# Reading an antibody interface with a gene transfer agent protein, side chain by side chain

The starting design was an antibody Fv set against a gene transfer agent protein from Rhodobacterales. All structures and outcomes here were computed rather than measured, so real binding may differ.

Target sequence: MISSVSVTVGKKTHKLKCSTLAMADLEEARGENFDVILNQLIVGNQGVKAIIAAWAALLNDGKGVPTEDAAAVLDDLGGYAVAAPYLAQALNKAFPMLQLKTDADDGEDESAEGGDDEGNEVPPVE

Starting design: VH: EVQLVQSGAEVKKPGSSVKVSCKASGGTIRNYYTSWVRQAPGQGLEWMGGILRVFGTINYAQKFQGRVTITADESTSTAYMELSSLRSEDTAVYYCARRELFGTGAAIWGQGTLVTVSS VL: NFMLTQPHSVSESPGKTVTISCTRSSGDIGSNFVYWYQQRPGSAPTTVIYRDTERPSGVPDRFSGSIDSSSNSASLTISGLKTEDEADYYCQSSDGSSGNEVFGGGTKLTVL

Predicted starting complex, target first:
Amino acid sequence: MISSVSVTVGKKTHKLKCSTLAMADLEEARGENFDVILNQLIVGNQGVKAIIAAWAALLNDGKGVPTEDAAAVLDDLGGYAVAAPYLAQALNKAFPMLQLKTDADDGEDESAEGGDDEGNEVPPVE
Amino acid sequence: EVQLVQSGAEVKKPGSSVKVSCKASGGTIRNYYTSWVRQAPGQGLEWMGGILRVFGTINYAQKFQGRVTITADESTSTAYMELSSLRSEDTAVYYCARRELFGTGAAIWGQGTLVTVSS
Amino acid sequence: NFMLTQPHSVSESPGKTVTISCTRSSGDIGSNFVYWYQQRPGSAPTTVIYRDTERPSGVPDRFSGSIDSSSNSASLTISGLKTEDEADYYCQSSDGSSGNEVFGGGTKLTVL
Repeated sequence: MISSVSVTVGKKTHKLKCSTLAMADLEEARGENFDVILNQLIVGNQGVKAIIAAWAALLNDGKGVPTEDAAAVLDDLGGYAVAAPYLAQALNKAFPMLQLKTDADDGEDESAEGGDDEGNEVPPVE
Repeated sequence: EVQLVQSGAEVKKPGSSVKVSCKASGGTIRNYYTSWVRQAPGQGLEWMGGILRVFGTINYAQKFQGRVTITADESTSTAYMELSSLRSEDTAVYYCARRELFGTGAAIWGQGTLVTVSS
Repeated sequence: NFMLTQPHSVSESPGKTVTISCTRSSGDIGSNFVYWYQQRPGSAPTTVIYRDTERPSGVPDRFSGSIDSSSNSASLTISGLKTEDEADYYCQSSDGSSGNEVFGGGTKLTVL
């Protein structure tokens, strides 16, 4: 079971999940297979529109939001570069073999993020 | 801070191969895209290819397809570029460069490796 | 497959402003991030702009990047020119579908 990543800005908490629905929605939005989209995001070849599309698909606990709302969340977080560790965390939860580096993974701070404390999934084989 | 340290200059004969290394000191290469770019004397920058080890992705510029091989060794944090069937026009400085995840930061460049191909 | 076209050279006096263009031949300039690199003679390139408009730590705020969708181009603008800015400048972008990286031909900036 894929766990969510909680992202809190001000008094709002957003949930990111790379759900099966999010993957399908992103493929439809971009006209490309998810593995290619994921690869290009990680490489850093995609532009701002692709980043917003990825967030739009993953927000609302993987059910998605309009691209305008995703852009607003990114702006509230201080831009997508500041927000990038949350995307990395969400991808790691869906694809543990990636082991993407996250700056927000000190593991001690507030919420139950990080996948350990929420206990929403059986950990994949390590 | 991560630094990219490349192997030393080489002098090669036409028809031979060269293998240039690029070590990421103070970091890993597994989930960062490493590109190879060359610069012939007095010329601009020319992309040769790149590797994203974690995803098994290797991209080659069409011009070099069949002559270039790009690999990475996670255990030593080192990427390699090997160019075969060398010609005099392959004389250049060869650079590695690394991008940050999701394009969120500046590319970091190695110091360059001069490869001279002369008969 | 696309090309990035830069002017071969530009020059301007110290204290003035110069803009270096980078025009994409096909596809939308905004589809993929644009990077700008500075290369002084005998040195490796260094990044002065990433993600279209962002400056790395240590790059003065007189360097700025922009995207113009109408001309399908990116621009590097250097205000308050200093003699130390004399260098070659390269733009670079990617073909997101193929993973290819494309460099512009480079622009020699002379500060006189």

HC and LC mark the antibody's heavy and light chains, and residues with neither label belong to the target. Numbering is sequential along each chain.

At the center, HC F102 in CDR-H3 lay among the helical residues L41, I42, A84, L87, A88 and L91. CDR-H2 covered the helix around N39, while CDR-H1 hydrogen-bonded to the backbone of M97 and Q99. The light chain held the loop from N45 to G47, with LC F33 also reaching V48, I51 and Y80.

Each round changed the parent, meaning the best design so far.

## 1. HC G103V, HC T104I and LC G96H

These changes in CDR-H3 and CDR-L3 were predicted to be severely damaging, and the parent stayed. HC T104 had rested on Y80 and A81, while both glycines only grazed the target. The variant had no reliable pose. Side chains at the glycines may have crowded or strained the loops, but no change was isolated.

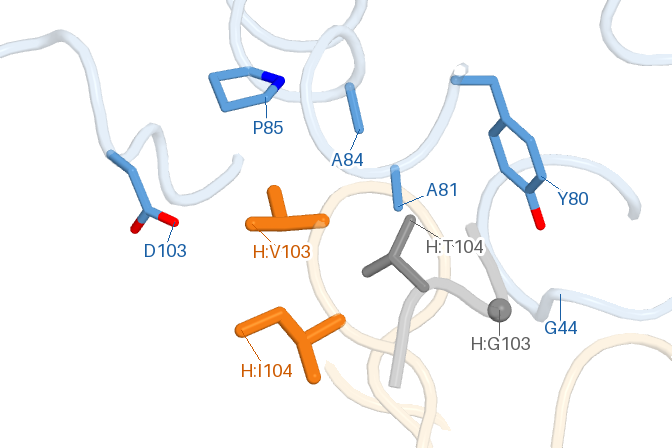
HC G103V and HC T104I overlaid on the parent's pose near G44, Y80 and A81, with old side chains gray, new ones orange and target residues blue. These views use one predicted model apiece and draw its polar contacts as dashes; the text goes by what most predictions agree on, which may be fewer bonds.

## 2. HC R30L, HC N31V and LC S94L

Making these CDR-H1 and CDR-L3 positions hydrophobic was predicted to be very damaging. The old residues had hydrogen-bonded to the M97 backbone, the Q99 backbone and N45, respectively. Hydrocarbon side chains cannot make such bonds, which may be partly why the discarded variant could not be placed with confidence.

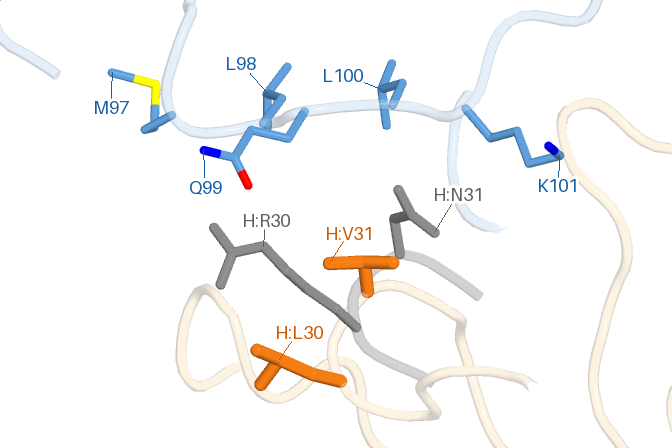
HC R30L and HC N31V overlaid on the parent's pose beside M97 through K101.

## 3. HC L52F

This CDR-H2 change was predicted to be tolerated, ranking about level with the parent. Leucine had touched I42, and the larger phenylalanine reached V43 as well. The light chain also gained hydrogen bonds to Q46. The hydrophobic patch apparently had room for a ring, but the extra contacts brought no benefit, so leucine stayed.

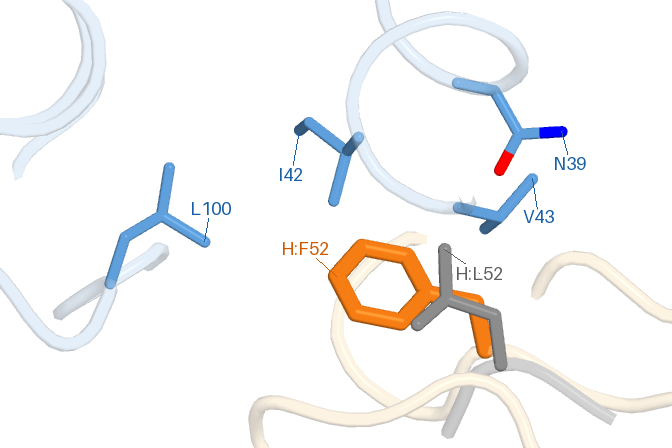
HC L52F beside N39, I42, V43 and L100.

## 4. HC Y32H, HC F55L and HC L101R

With one change in each heavy-chain CDR, the predicted effect was neutral, and none was kept. HC H32 lost the tyrosine's faint touch on K101. HC L55 retained L38 and N39 but exchanged D35 and L98 for I42. HC R101 traded packing on I42 and L100 for contact with K101, including a hydrogen bond to its backbone. Gains and losses may have canceled.

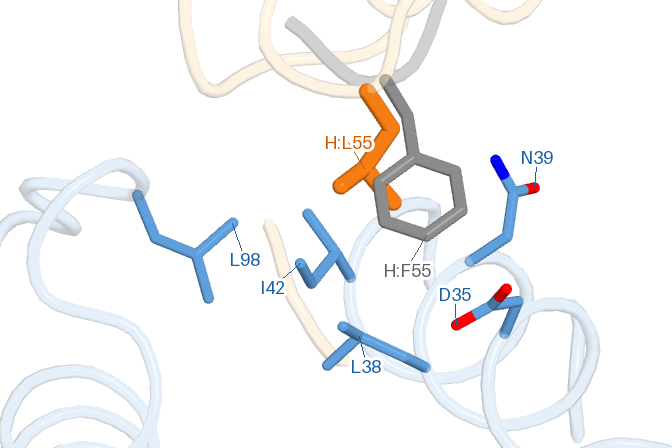
HC F55L among D35, L38, N39, I42 and L98.

## 5. HC R99Y, HC F102W and LC G96P

This CDR-H3 and CDR-L3 combination was predicted to be highly damaging and was dropped. HC R99 had hydrogen-bonded to N45, and HC F102 had filled the hydrophobic pocket between helices. No dependable pose emerged afterward. Tryptophan may have been too large for the pocket, though the missing arginine or a proline-stiffened loop could also have mattered.

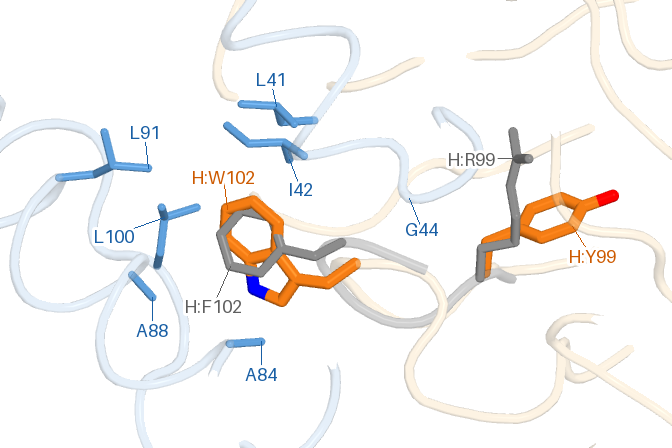
HC F102W and HC R99Y near I42, G44, A84, A88 and L91.

## 6. LC F33N, LC Y35T and LC S94N

The prediction for these CDR-L1 and CDR-L3 changes was strongly damaging, leaving the parent in place. LC F33 had spanned Q46, G47, V48, I51 and Y80, LC Y35 had brushed G44, and LC S94 had bonded to N45. Small polar residues probably covered this partly hydrophobic surface less well than the rings, but there was no trustworthy pose to check.

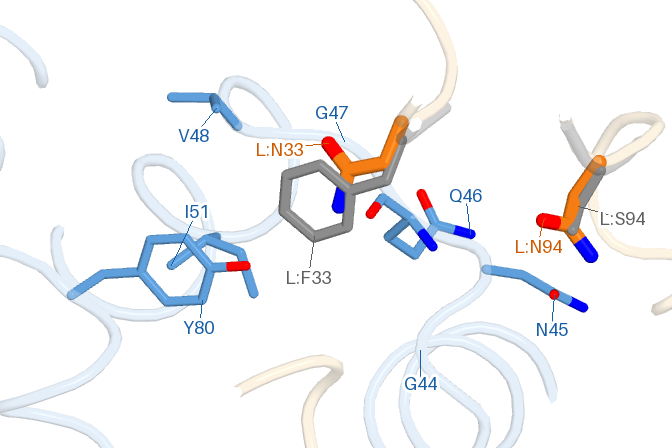
LC F33N and LC S94N overlaid on the parent's pose near N45, V48, I51 and Y80.

## 7. HC E100F and LC F33Y

Together, these CDR-H3 and CDR-L1 changes were predicted to be severely damaging, and neither went forward. HC E100 had only skimmed V43, whereas LC F33 had lain against V48 and I51. The variant's placement was uncertain. A hydroxyl facing nonpolar residues could be costly, as could a bulky new ring in CDR-H3.

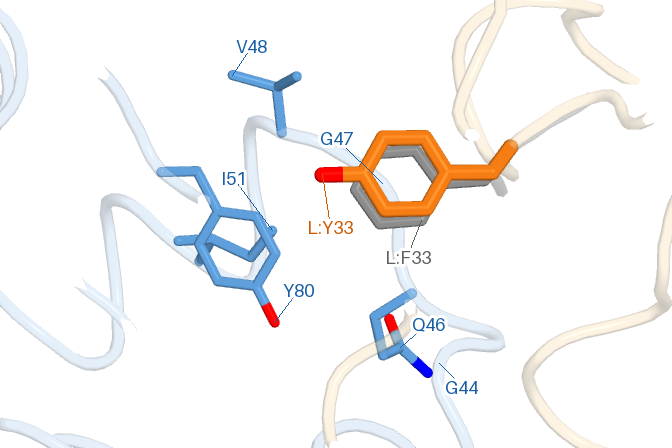
LC F33Y beside Q46, G47, V48, I51 and Y80.

## 8. LC S31T

Threonine at this CDR-L1 position was predicted to be tolerated, with no advantage, so serine remained. Both residues bonded to G47 backbone to backbone, an interaction that should depend little on the side chain. Elsewhere, the bond from HC R99 to N45 disappeared without evident cost.

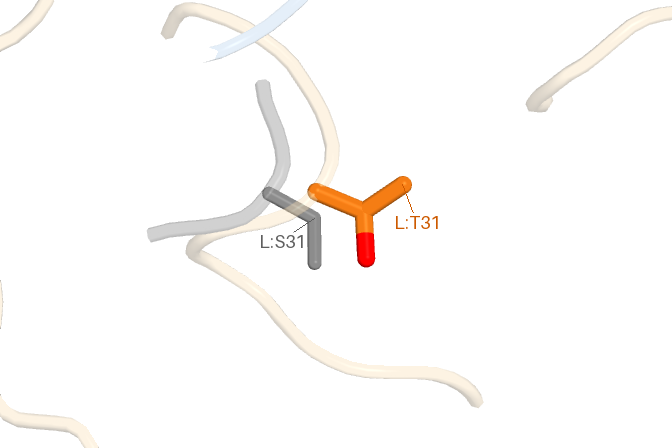
LC S31T, with no target residue near enough to draw.

## 9. HC Y32R and LC S94R

Arginines in CDR-H1 and CDR-L3 were predicted to be damaging and were not retained. HC R32 turned a glancing contact with K101 into a hydrogen bond to its backbone. LC R94 lay against V43 and N45 without serine's hydrogen bond. The pose shifted and HC R99 lost its bond to N45, suggesting that the long side chains were awkward to accommodate.

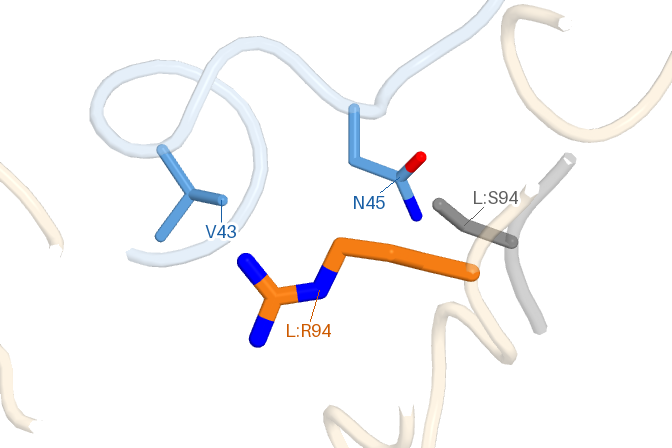
LC S94R next to V43 and N45.

## 10. HC F55L

On its own, this CDR-H2 change was predicted to be advantageous, and the variant became the parent. Phenylalanine had touched D35, L38, N39 and L98, while leucine kept only L38 and N39. HC F102 also lost its backbone bond with I42. These losses do not explain the gain, although a smaller, flexible side chain may have sat more comfortably on the helix.

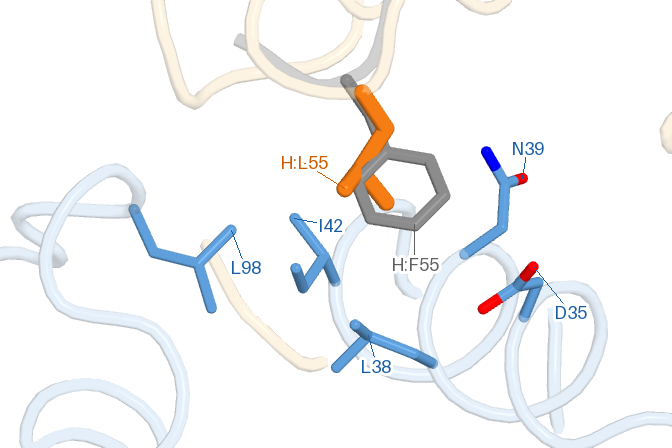
HC F55L with D35, L38, N39, I42 and L98.

## 11. HC L52I, HC T57V and HC F102Y

This set in CDR-H2 and CDR-H3 was predicted to be very damaging, so the parent stood. In a shifted pose, HC I52 touched V43 instead of I42, and HC V57 lacked the hydroxyl that had bonded to N39. HC Y102 kept I42, A84 and A88 but lost L41, L87 and L91. Losing the N39 bond was one plausible cost, but the changes could not be separated.

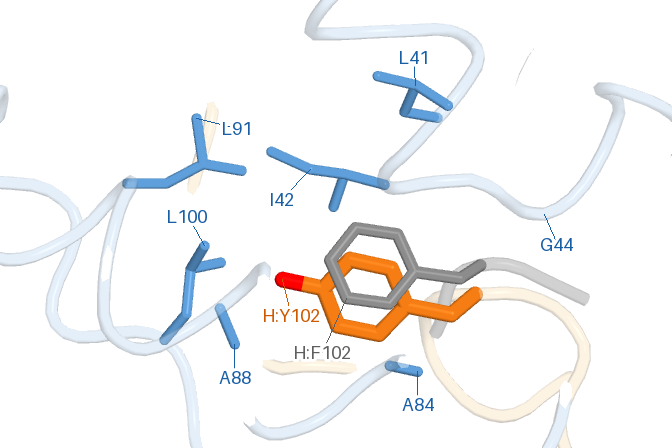
HC F102Y among L41, I42, A84, A88 and L91.

## 12. HC V54I, HC L55F and HC L101V

These hydrophobic swaps in CDR-H2 and CDR-H3 were predicted to be damaging and were set aside. HC I54 still touched L98, and HC V101 still touched I42 and L100. HC F55 added I42 and L98, while LC F33 lost V48. Reversing round 10 probably contributed, even though the ring covered more of the target.

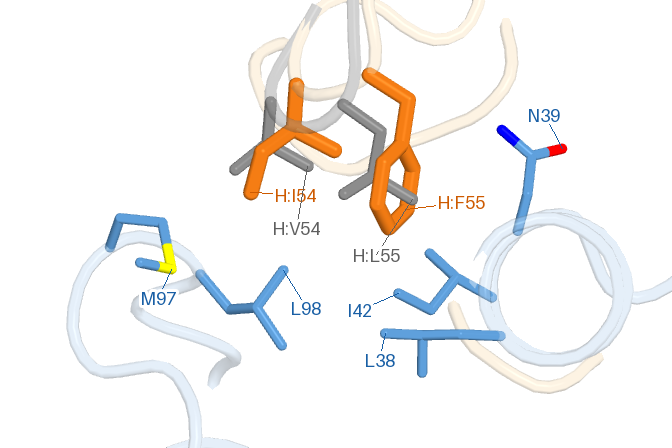
HC L55F and HC V54I near L38, N39, I42 and L98.

## 13. LC G30D

An aspartate here in CDR-L1 was predicted to be tolerated, without displacing the parent. Glycine had made no lasting contact, whereas aspartate formed a salt bridge with K49. Exposed charge pairs often barely repay the cost of shedding water, which may explain the level result.

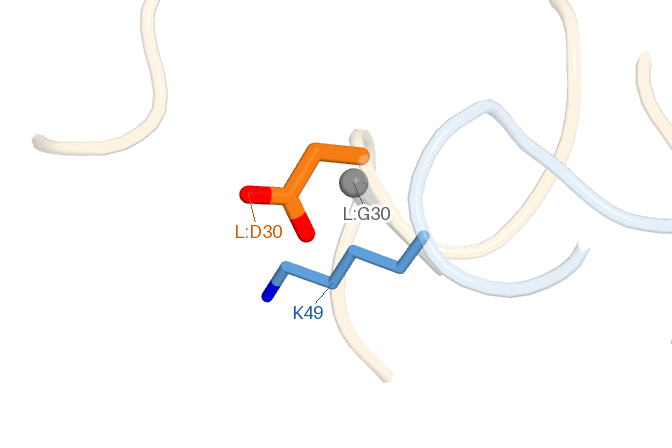
LC G30D beside K49.

## 14. LC S94R

Alone, this CDR-L3 change was predicted to be highly damaging and was rejected. Arginine still lay against N45 but lost serine's hydrogen bond to it, while HC F102 regained its backbone bond with I42. The likeliest reading is that a long, charged side chain fitted poorly against this target loop.

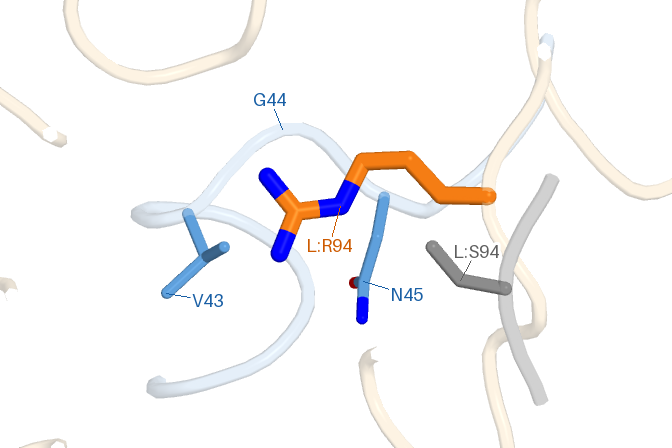
LC S94R beside V43, G44 and N45.

## 15. HC E100D and LC S94P

This CDR-H3 and CDR-L3 pair was predicted to be advantageous and was carried forward. HC D100 gave up glutamate's faint contacts with I42 and V43. LC P94 stayed against N45 without a hydrogen bond, so compactness seemed to matter more there than the hydroxyl. HC R99 now rested on G44 and bonded to the V43 and G44 backbone. Either change might have helped position it.

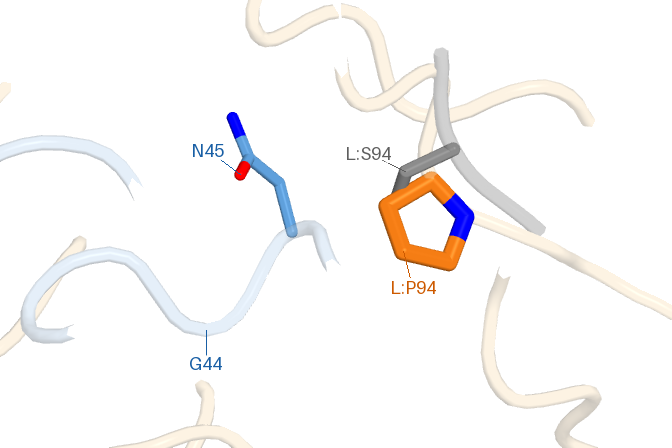
LC S94P near G44 and N45, with the old binder overlaid on the new pose.

## 16. HC D100G, HC F102Y and LC G30D

Combined, these CDR-H3 and CDR-L1 changes were predicted to be advantageous, and all were kept. HC G100 grazed D105, and LC D30 again paired with K49. HC Y102 lost L41, L87 and L91 but held I42, A84 and A88. It also hydrogen-bonded to the K101 backbone and, through its own backbone, to Y80.

The pose shifted, with HC T28 bonding to D106 and HC R30 moving from the M97 backbone to that of Q99. Glycine's flexibility may have let the tyrosine settle differently than in round 11, but no single change can take the credit.

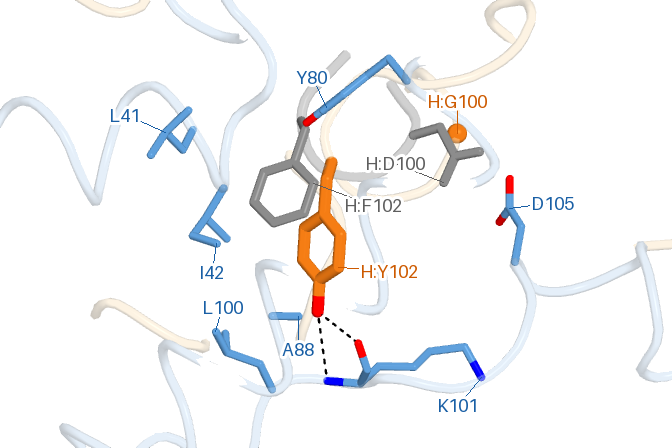
HC F102Y and HC D100G near I42, Y80, A88, K101 and D105.

## What this target wants from a binder

The round 16 variant was the best overall, predicted to be far better than the start. It carried HC F55L, HC E100G, HC F102Y, LC G30D and LC S94P, and its interface was modeled with confidence.

Final design: VH: EVQLVQSGAEVKKPGSSVKVSCKASGGTIRNYYTSWVRQAPGQGLEWMGGILRVLGTINYAQKFQGRVTITADESTSTAYMELSSLRSEDTAVYYCARRGLYGTGAAIWGQGTLVTVSS VL: NFMLTQPHSVSESPGKTVTISCTRSSGDIDSNFVYWYQQRPGSAPTTVIYRDTERPSGVPDRFSGSIDSSSNSASLTISGLKTEDEADYYCQSPDGSSGNEVFGGGTKLTVL

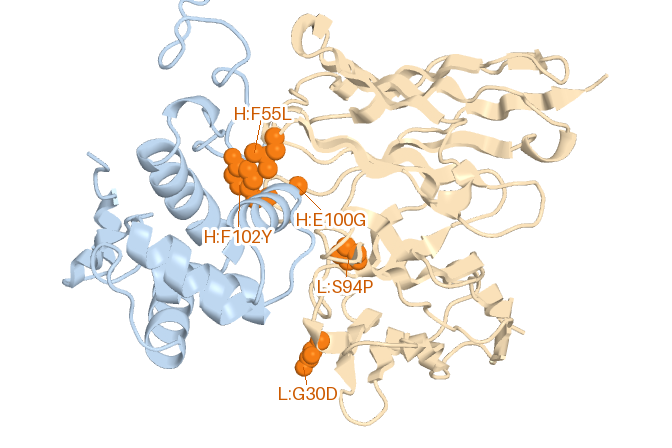
The final complex, with the target pale blue, the binder pale orange and side chains that differ from the start as orange spheres.

The predictions favored an aromatic anchor at HC 102 against I42, A84 and A88, either phenylalanine or, in suitable company, tyrosine. Along the N39 helix, they preferred leucine to phenylalanine at HC 55, accepted either at HC 52, and retained the hydrogen-bonding HC T57.

Around the N45 loop, the favored arrangement had a compact residue at LC 94, HC R99 bonding to the target backbone, and LC F33 covering V48 and I51. Polar contacts lined the edges. HC R30 and HC N31 met the backbone between L98 and K101, while HC T28, HC Y32 and HC R98 engaged D106. Smaller residues at HC 100 accompanied gains, though never alone, and LC D30 was neutral by itself.

The clearest thing to avoid was arginine at LC 94. Less certainly, because the changes came in groups, the predictions disfavored replacing LC F33, making the polar CDR-H1 contacts hydrophobic, and adding substantial bulk at HC 100, HC 102, HC 103 or LC 96.